# Designing a minibinder against a YmaF family protein

The target is a YmaF family protein from Bacillota, and the sequence used here may be just one domain of it.

Target sequence: MDSYRGRYPYRRNHIHEYEGATTFNDGHIHRYKGYTGRPIPTGAGHVHYYRGYTTLNDRHRHEYYGYTSVPIPVPGGHIHYINGRTTYVDGHIHRYEDRVSQQIYR

The site is a set of tyrosine-rich strands and their neighboring loops. A 69-residue minibinder meets it mainly through its first and third helices.

Starting binder: RSELERQLEIWKEFNRLVQRAFDRLDRSGGRRDSPAFQRALRELERFIRKHPDYALVFKHRLREIKRLS

The two are predicted to dock like this:
């Protein structure tokens, strides 16, 4: 049986760290870095909310936020994916796609 | 095929629909009553109903889209 539900329960509260760069839009990129919130149970496992601001580039910055994917098993724990777009600022947006770190117990 | 792959595809498709909704709002100049944006919201609502395991999270995201538009 290959049911994902219940195969990756989390026993302790944890968060994940992420860092990366947006797509190139309007002649520049931004970088981003942050931590997710704590686990949010779903019927398919759990996800995390994330929210932050990009670096200040070209005299502006963007906000971004969303929910991670379900957990993806890796040796020693699990990770999640993030993807989305930033807020619309200064006439444009950027997109991002990345993975977060393994669990950080907090 | 695997259950994990299935769940990732659900999450990816939800994100595509969210980004599509924002893109349509931007193209309308921020007008929430545009037909294209309203169609995108209805697509999201239908998708959410198809995936009750994610209902709490996906509905929260939809509310954020409505507030920011």
């Amino acid at each position: 049986m290959d049911s994902y539900r219940g195969r990756y329960p989390y026993r302790r509260n944890h968060i994940h760290e992420y860092e990366g760069a947006t797509t190139f839009n309007d002649g520049h990129i931004h970088r981003y870095k942050g931590y997710t919130g704590r686990p949010i149970p779903t019927g398919a496992g759990h996800v995390h909310y994330y929210r932050g601001y990009t670096t200040l580039n070209d005299r502006h910055r963007h906000e971004y936020y969303g929910y991670t994917s379900v957990p993806i098993p890796v040796p020693g724990g699990h990770i999640h994916y993030i993807n989305g777009r930033t807020t619309y600022v200064d006439g444009h947006i950027h997109r991002y796609e990345d993975r977060v770190s393994q669990q950080i117990y907090r | 095929r695997s259950e994990l792959e299935r769940q990732l595809e659900i999450w990816k498709e939800f994100n595509r629909l969210v980004q599509r909704a924002f893109d349509r709002l931007d193209r309308s100049g921020g007008r929430r009553d545009s037909p294209a944006f309203q169609r995108a919201l209805r697509e999201l609502e239908r998708f959410i109903r198809k995936h009750p395991d994610y209902a709490l999270v996906f509905k929260h995201r939809l509310r954020e889209i409505k507030r920011l538009s």

The structures and binding outcomes are all computational predictions, and none has been measured by experiment. Each round makes substitutions in the binder and is compared with the running best, initially the starting design.

## Round 1: Positions 26 and 60

Aspartate 26 to leucine, in helix 1, is paired with histidine 60 to aspartate, in helix 3. Asp26 forms a salt bridge with target Arg85 and rests on Tyr88, while His60 packs against target Tyr67 and hydrogen-bonds to it.

The variant ranks far worse. Leu26 still meets target Tyr88 but cannot form the salt bridge. Asp60 retains the Tyr67 contacts, although binder Glu64 loses its hydrogen bond to target Tyr49. Either substitution could be responsible.

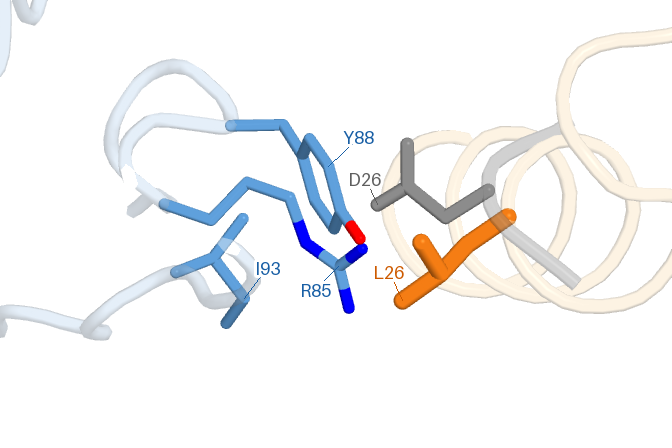
Aspartate 26 to leucine near target Arg85 and Tyr88, with the old side chain gray, the new one orange and target residues blue. The close-ups each come from a single predicted structure, whose polar contacts are dashed; the description keeps to bonds found in a majority of the models.

## Round 2: Positions 11, 53 and 68

The substitutions are tryptophan 11 to leucine, aspartate 53 to glutamine and leucine 68 to isoleucine. Trp11, in helix 1, hydrogen-bonds to the target backbone at Tyr67 and Thr68 and packs around Ser69 and Tyr81. Asp53, in a loop, contacts target Arg5 and Gly43. Leu68, in helix 3, has no steady partner.

The ranking falls steeply, and the model finds no reliable placement. Leucine lacks tryptophan's broad ring and hydrogen-bond donor, a plausible but unisolated cause.

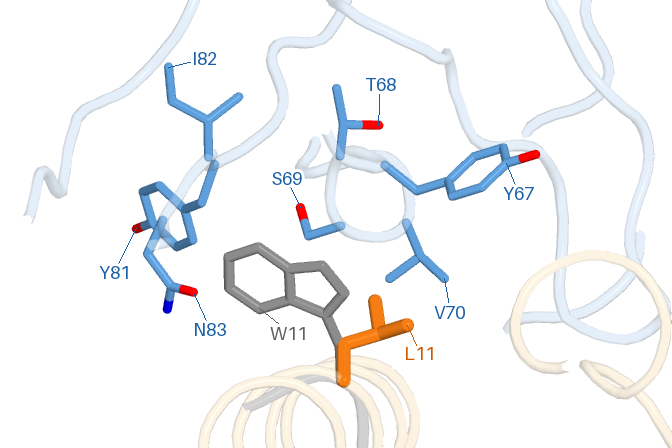
Tryptophan 11 to leucine, overlaid on the earlier pose, near target Tyr67, Thr68 and Tyr81.

## Round 3: Position 22

Phenylalanine 22 to methionine alters a helix 1 residue that lies against target Arg85.

This design is more likely to bind, by the model, and becomes the running best. Met22 keeps that contact, and binder Arg61 gains packing on target Tyr67. A flexible chain may fit beside the arginine more easily than a rigid ring.

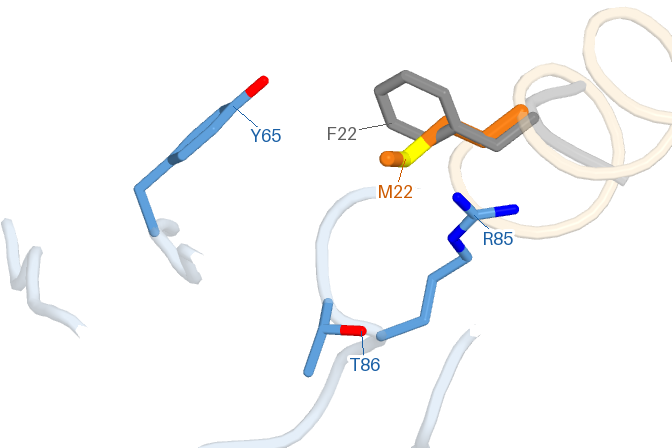
Phenylalanine 22 to methionine beside target Tyr65 and Arg85.

## Round 4: Position 26

Aspartate 26 to lysine reverses the charge of the residue that pairs with target Arg85 and touches Tyr88.

Predicted affinity is much lower, with no dependable docked structure. The likely reason is that attraction to the arginine turns into repulsion.

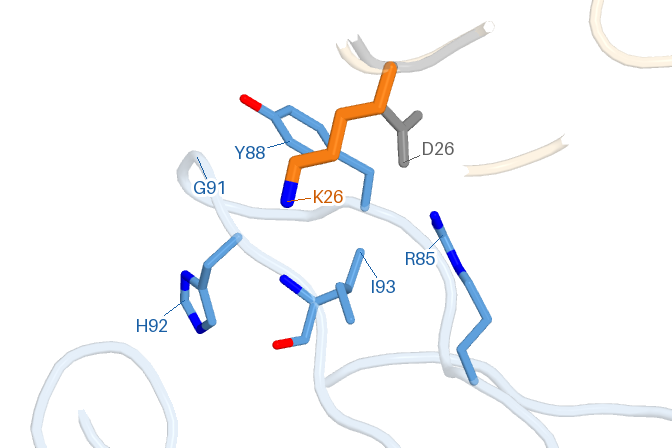
Aspartate 26 to lysine, overlaid on the earlier pose, near target Arg85 and Tyr88.

## Round 5: Positions 4 and 64

Leucine 4 to valine comes with glutamate 64 to leucine. Leu4, early in helix 1, sits on target Ile72. Glu64, in helix 3, hydrogen-bonds to target Tyr49 and packs against it and Tyr65.

The pair ranks worse. Val4 only grazes the target loop, and Leu64 keeps just Tyr65. Binder Arg61 also loses a hydrogen bond to that tyrosine's backbone. Shorter reach and lost polar contacts may both contribute.

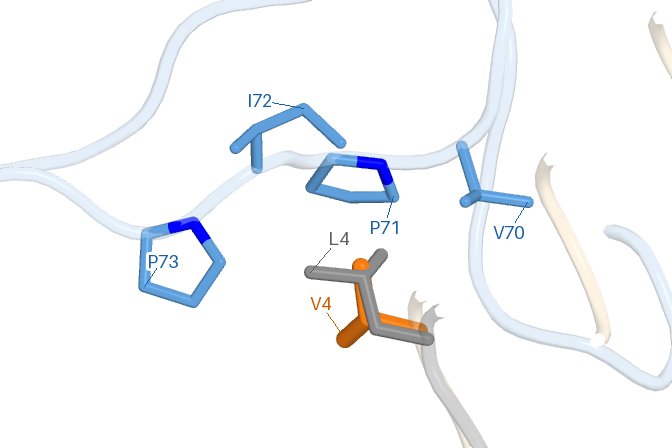
Leucine 4 to valine beside target Pro71, Ile72 and Pro73.

## Round 6: Position 22

Methionine 22 to tryptophan enlarges the side chain resting on target Arg85.

Binding becomes less likely, by the model. Trp22 touches the same arginine, so the contacts do not explain the decline. Since methionine outranks both aromatic residues, flexibility may matter more here than bulk.

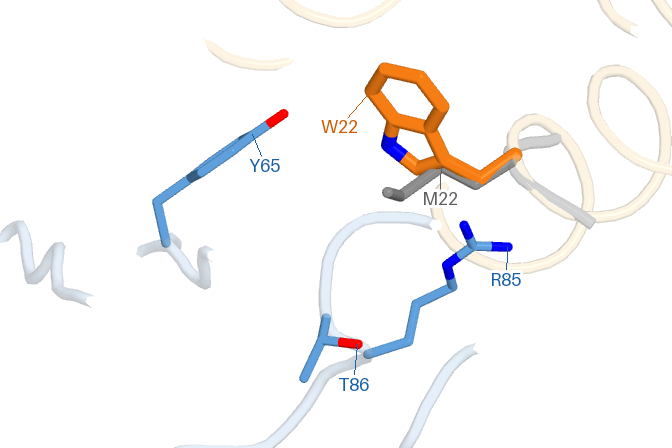
Methionine 22 to tryptophan near target Tyr65 and Arg85.

## Round 7: Positions 7 and 53

This round combines glutamine 7 to phenylalanine with aspartate 53 to asparagine. Gln7, in helix 1, packs on target Ala44 and Val70. Asp53 lies against target Gly43, their backbones hydrogen-bonded.

The result ranks much worse and cannot be docked with confidence. The ring may crowd the target loops, or the lost charge may matter.

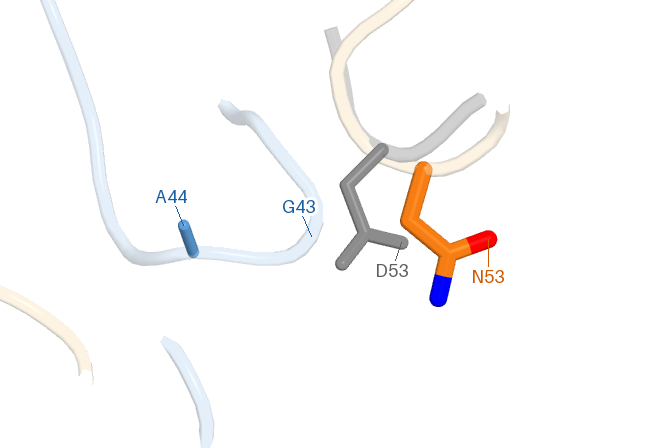
Aspartate 53 to asparagine, overlaid on the earlier pose, beside target Gly43 and Ala44.

## Round 8: Positions 19, 53 and 60

Glutamine 19 to leucine joins aspartate 53 to glutamine and histidine 60 to glutamate. Gln19, in helix 1, hydrogen-bonds to target Asn83 and Arg95 and packs on Gly84 and Arg85. Asp53 meets target Gly43, and His60 contacts target Tyr49 and Tyr67.

Predicted affinity drops sharply. Gln53 preserves its contacts, but Leu19 packs without hydrogen bonds and Glu60 merely brushes target Tyr67. Those two are the likelier causes.

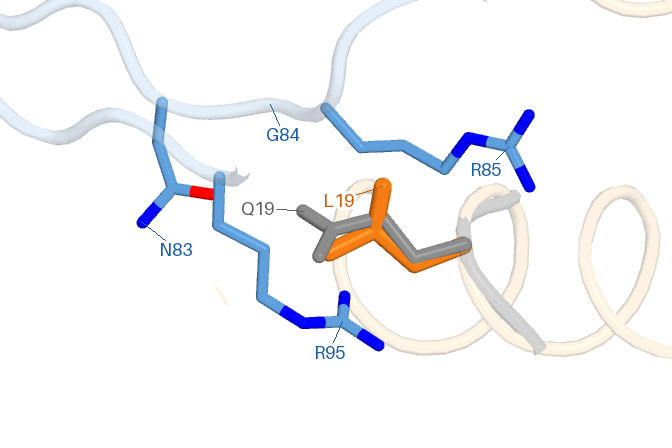
Glutamine 19 to leucine near target Asn83, Arg85 and Arg95.

## Round 9: Position 19

Glutamine 19 to asparagine shortens the amide side chain that hydrogen-bonds to target Asn83 and Arg95.

The ranking hardly moves, so the running best stands. Asn19 only packs on target Arg85, but binder Asn15 picks up a hydrogen bond to target Asn83, which may compensate.

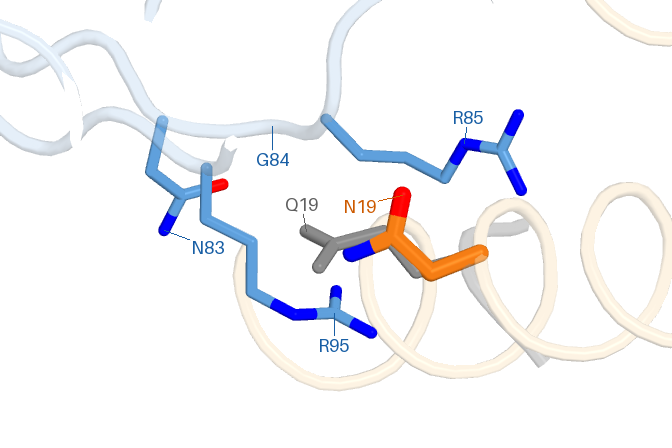
Glutamine 19 to asparagine near target Asn83, Arg85 and Arg95.

## Round 10: Positions 11 and 68

Tryptophan 11 to asparagine accompanies leucine 68 to arginine. Trp11 spans the target from Tyr67 and Thr68 across to Tyr81 and Asn83, while Leu68 makes no lasting contact.

The design ranks better, and both substitutions carry forward. Asn11 keeps the hydrogen bond to the target's Thr68 backbone and touches Ser69 and Val70. Arg68 forms a salt bridge with target Glu63 and packs on Tyr65, despite the like charge of Arg51 nearby. Binder Phe14 and Val18 now reach target Tyr67. The salt bridge is a plausible source of the gain, though its effect is not isolated.

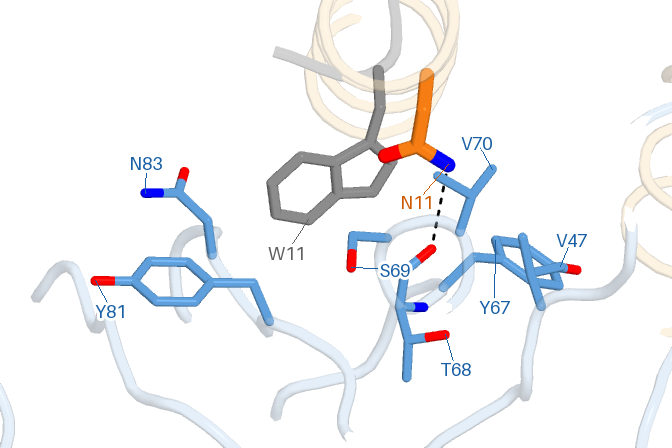
Tryptophan 11 to asparagine near target Thr68, Ser69 and Val70.

## Round 11: Position 60

Histidine 60 to glutamine replaces a ring that packs on target Ile40, Tyr49 and Tyr67 and hydrogen-bonds to the last.

By the model, the variant is far less likely to bind. Gln60 retains only a faint contact with target Ile40. This single substitution suggests that polarity is not enough, and that histidine's flat ring suits the two tyrosines.

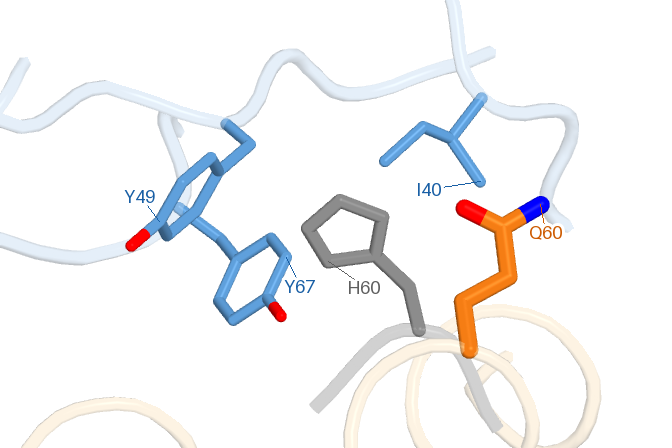
Histidine 60 to glutamine among target Ile40, Tyr49 and Tyr67.

## Round 12: Position 27

Arginine 27 to alanine trims a helix 1 residue that rests on target Tyr88, close to the positive Arg85.

Predicted affinity is essentially unchanged, and Arg27 stays. Ala27 has no steady contact, so relief from repulsion may offset the lost packing.

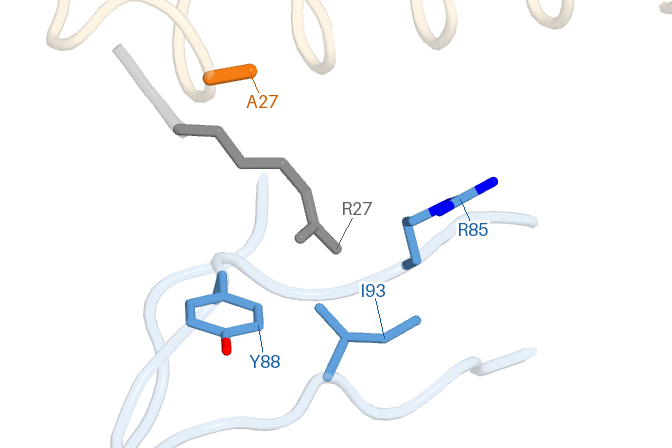
Arginine 27 to alanine near target Arg85 and Tyr88.

## Round 13: Positions 14 and 18

Phenylalanine 14 to proline and valine 18 to lysine change successive turns of helix 1. Both original residues pack on target Tyr67.

The variant ranks far worse, and its position on the target is uncertain. Proline tends to break helices, and lysine puts a charge in a hydrophobic contact. Either could disrupt this patch.

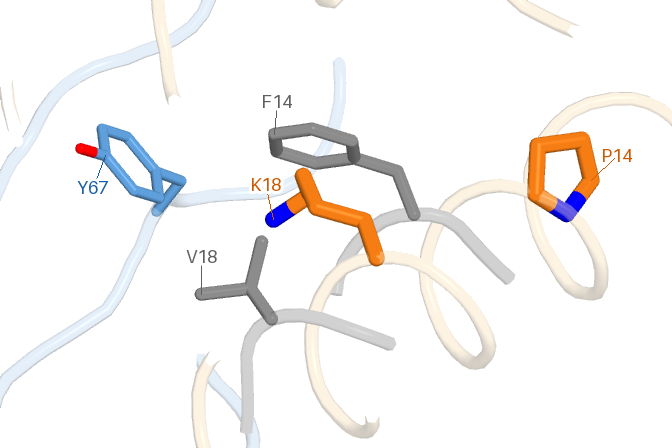
Phenylalanine 14 to proline and valine 18 to lysine, overlaid on the earlier pose, beside target Tyr67.

## Round 14: Positions 23 and 60

Aspartate 23 to glutamate is combined with histidine 60 to valine. Asp23, in helix 1, forms a salt bridge with target Arg85. His60 sits against target Ile40, Tyr49 and Tyr67.

The model rates binding as much less likely. The binder shifts, and Glu23 keeps the salt bridge, whereas Val60 only skims target Ile40 and Tyr67. Given round 11, losing histidine is the probable cause.

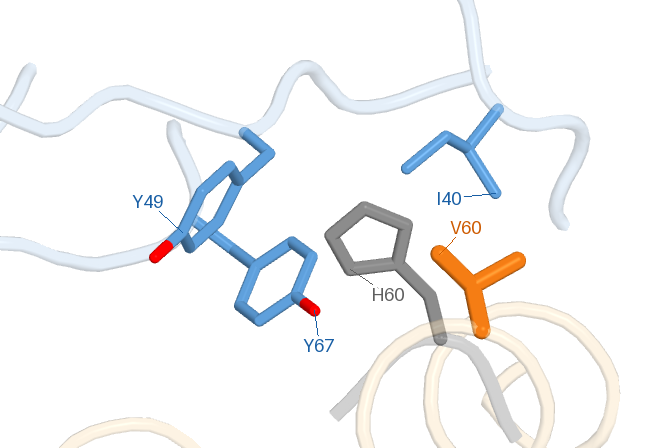
Histidine 60 to valine among target Ile40, Tyr49 and Tyr67.

## Round 15: Positions 11, 25 and 61

The substitutions are asparagine 11 to tryptophan, leucine 25 to phenylalanine and arginine 61 to phenylalanine. Asn11 contacts target Thr68, Ser69 and Val70. Leu25, in helix 1, has no steady partner. Arg61, in helix 3, packs on target Tyr65 and Tyr67, and its backbone hydrogen-bonds to the latter.

Predicted affinity is higher, making this the running best. Trp11 keeps the hydrogen bond to target Thr68 and reaches Tyr81 again. Phe25 lightly touches target Tyr65, and Phe61 holds both Tyr67 contacts. Binder Asn15 gains a hydrogen bond to the target's Asn83 backbone. More aromatic packing may help, but no one substitution can be credited.

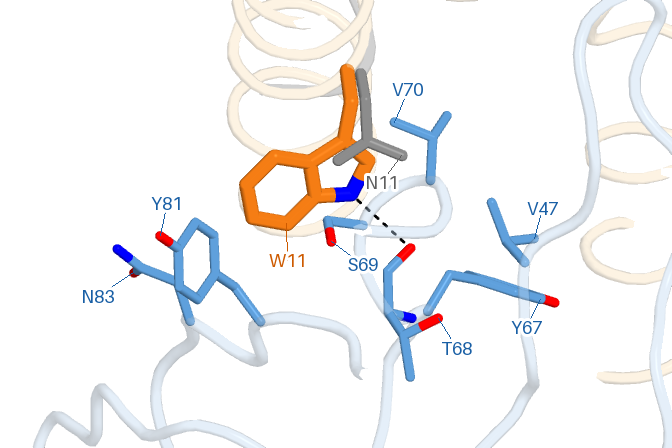
Asparagine 11 to tryptophan near target Thr68, Ser69 and Tyr81.

## Round 16: Position 3

Glutamate 3 to tyrosine changes a residue at the start of helix 1 that just grazes target Tyr4.

The two designs rank about equally, and Glu3 remains. Tyr3 does pack on the target tyrosine, but this peripheral contact apparently adds little.

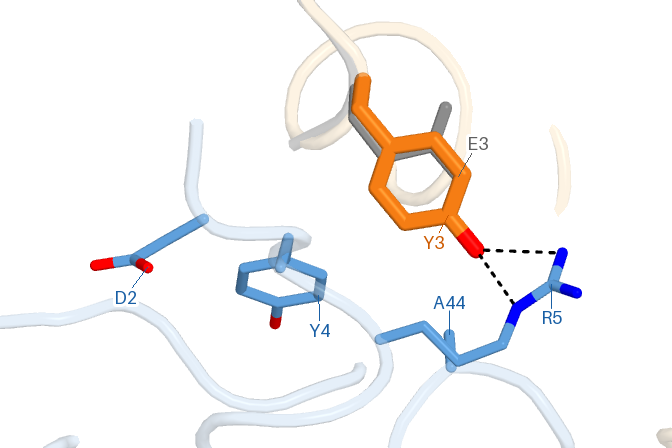
Glutamate 3 to tyrosine beside target Tyr4 and Arg5.

## Round 17: Positions 3, 14 and 67

Glutamate 3 to asparagine comes with phenylalanine 14 to tyrosine and arginine 67 to glutamate. Glu3 brushes target Tyr4, and Phe14 packs on target Tyr67. Binder Arg67, in helix 3, lies near the like-charged target Arg51.

Binding is about as likely as before, by the model, and none is kept. Tyr14 preserves the ring contact, while Asn3 and Glu67 find no steady partner. The charge reversal yields no salt bridge, which may explain the lack of gain.

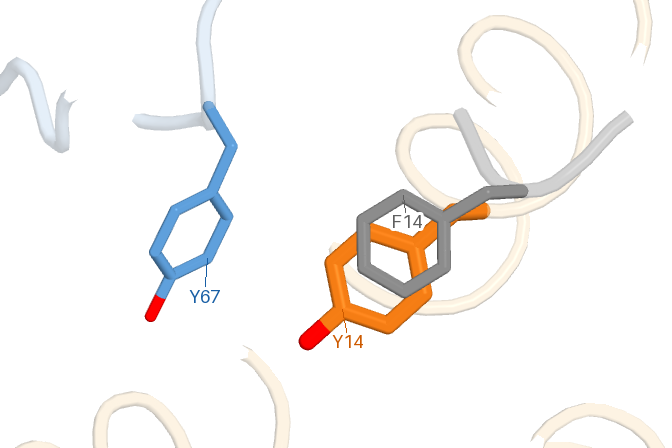
Phenylalanine 14 to tyrosine against target Tyr67.

## Round 18: Positions 3, 25 and 53

Glutamate 3 to leucine joins phenylalanine 25 to tyrosine and aspartate 53 to glutamate. Glu3 and Phe25 lightly touch target Tyr4 and Tyr65, respectively, and Asp53 rests on target Gly43.

The ranking holds level, leaving the running best in place. Leu3 makes no steady contact, Tyr25 still grazes target Tyr65, and Glu53 moves to target Thr42. These edge positions seem to tolerate the changes.

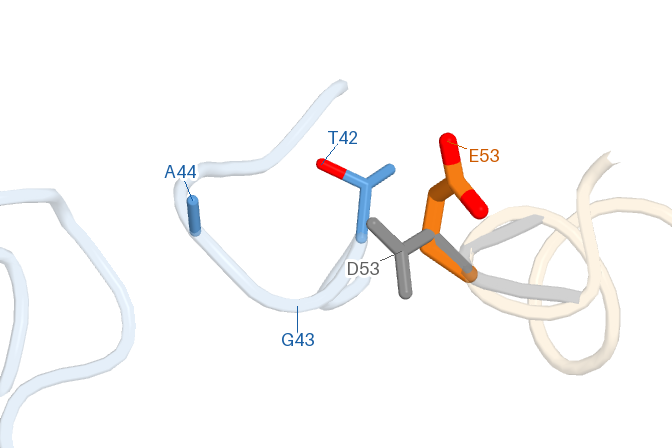
Aspartate 53 to glutamate near target Thr42 and Gly43.

## The best design and what the target favors

The overall best comes from round 15. It ranks far better than the start and has a confidently modeled interface. It carries Met22, Phe25, Phe61 and Arg68, with Trp11 restored.

Final binder: RSELERQLEIWKEFNRLVQRAMDRFDRSGGRRDSPAFQRALRELERFIRKHPDYALVFKHFLREIKRRS

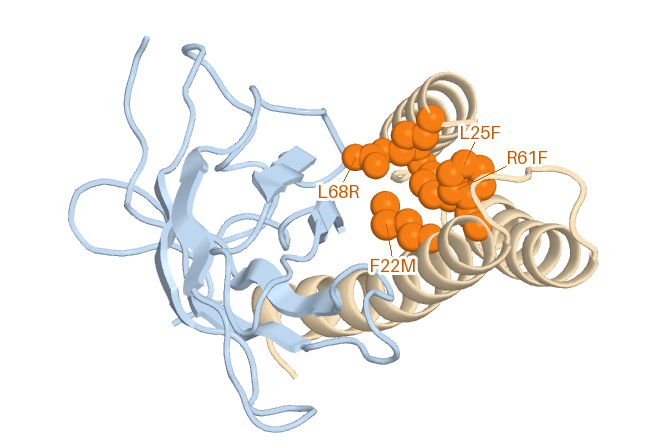
The final complex, with the target pale blue, the binder pale orange and side chains that differ from the start as orange spheres.

The predictions favor a binder that surrounds target Tyr67 with hydrophobic side chains, here Phe14, Val18, Met22, Val57 and Phe61. Beside them, His60 is the clearest preference, since every variant lacking it ranks far worse. At position 22, flexible methionine beats the aromatic rings tried. At position 11, both accepted residues, tryptophan and asparagine, hydrogen-bond to the target's Thr68 backbone.

Around this center, the predictions favor acidic residues at binder positions 23 and 26, near target Arg85. The best design also pairs Arg68 with target Glu63 and Glu64 with target Tyr49, though neither is tested alone. Binder positions 3 and 27 appear tolerant. The changes to avoid, by the model, are replacing His60, placing a positive charge at 26 or tryptophan at 22, and combining proline at 14 with lysine at 18.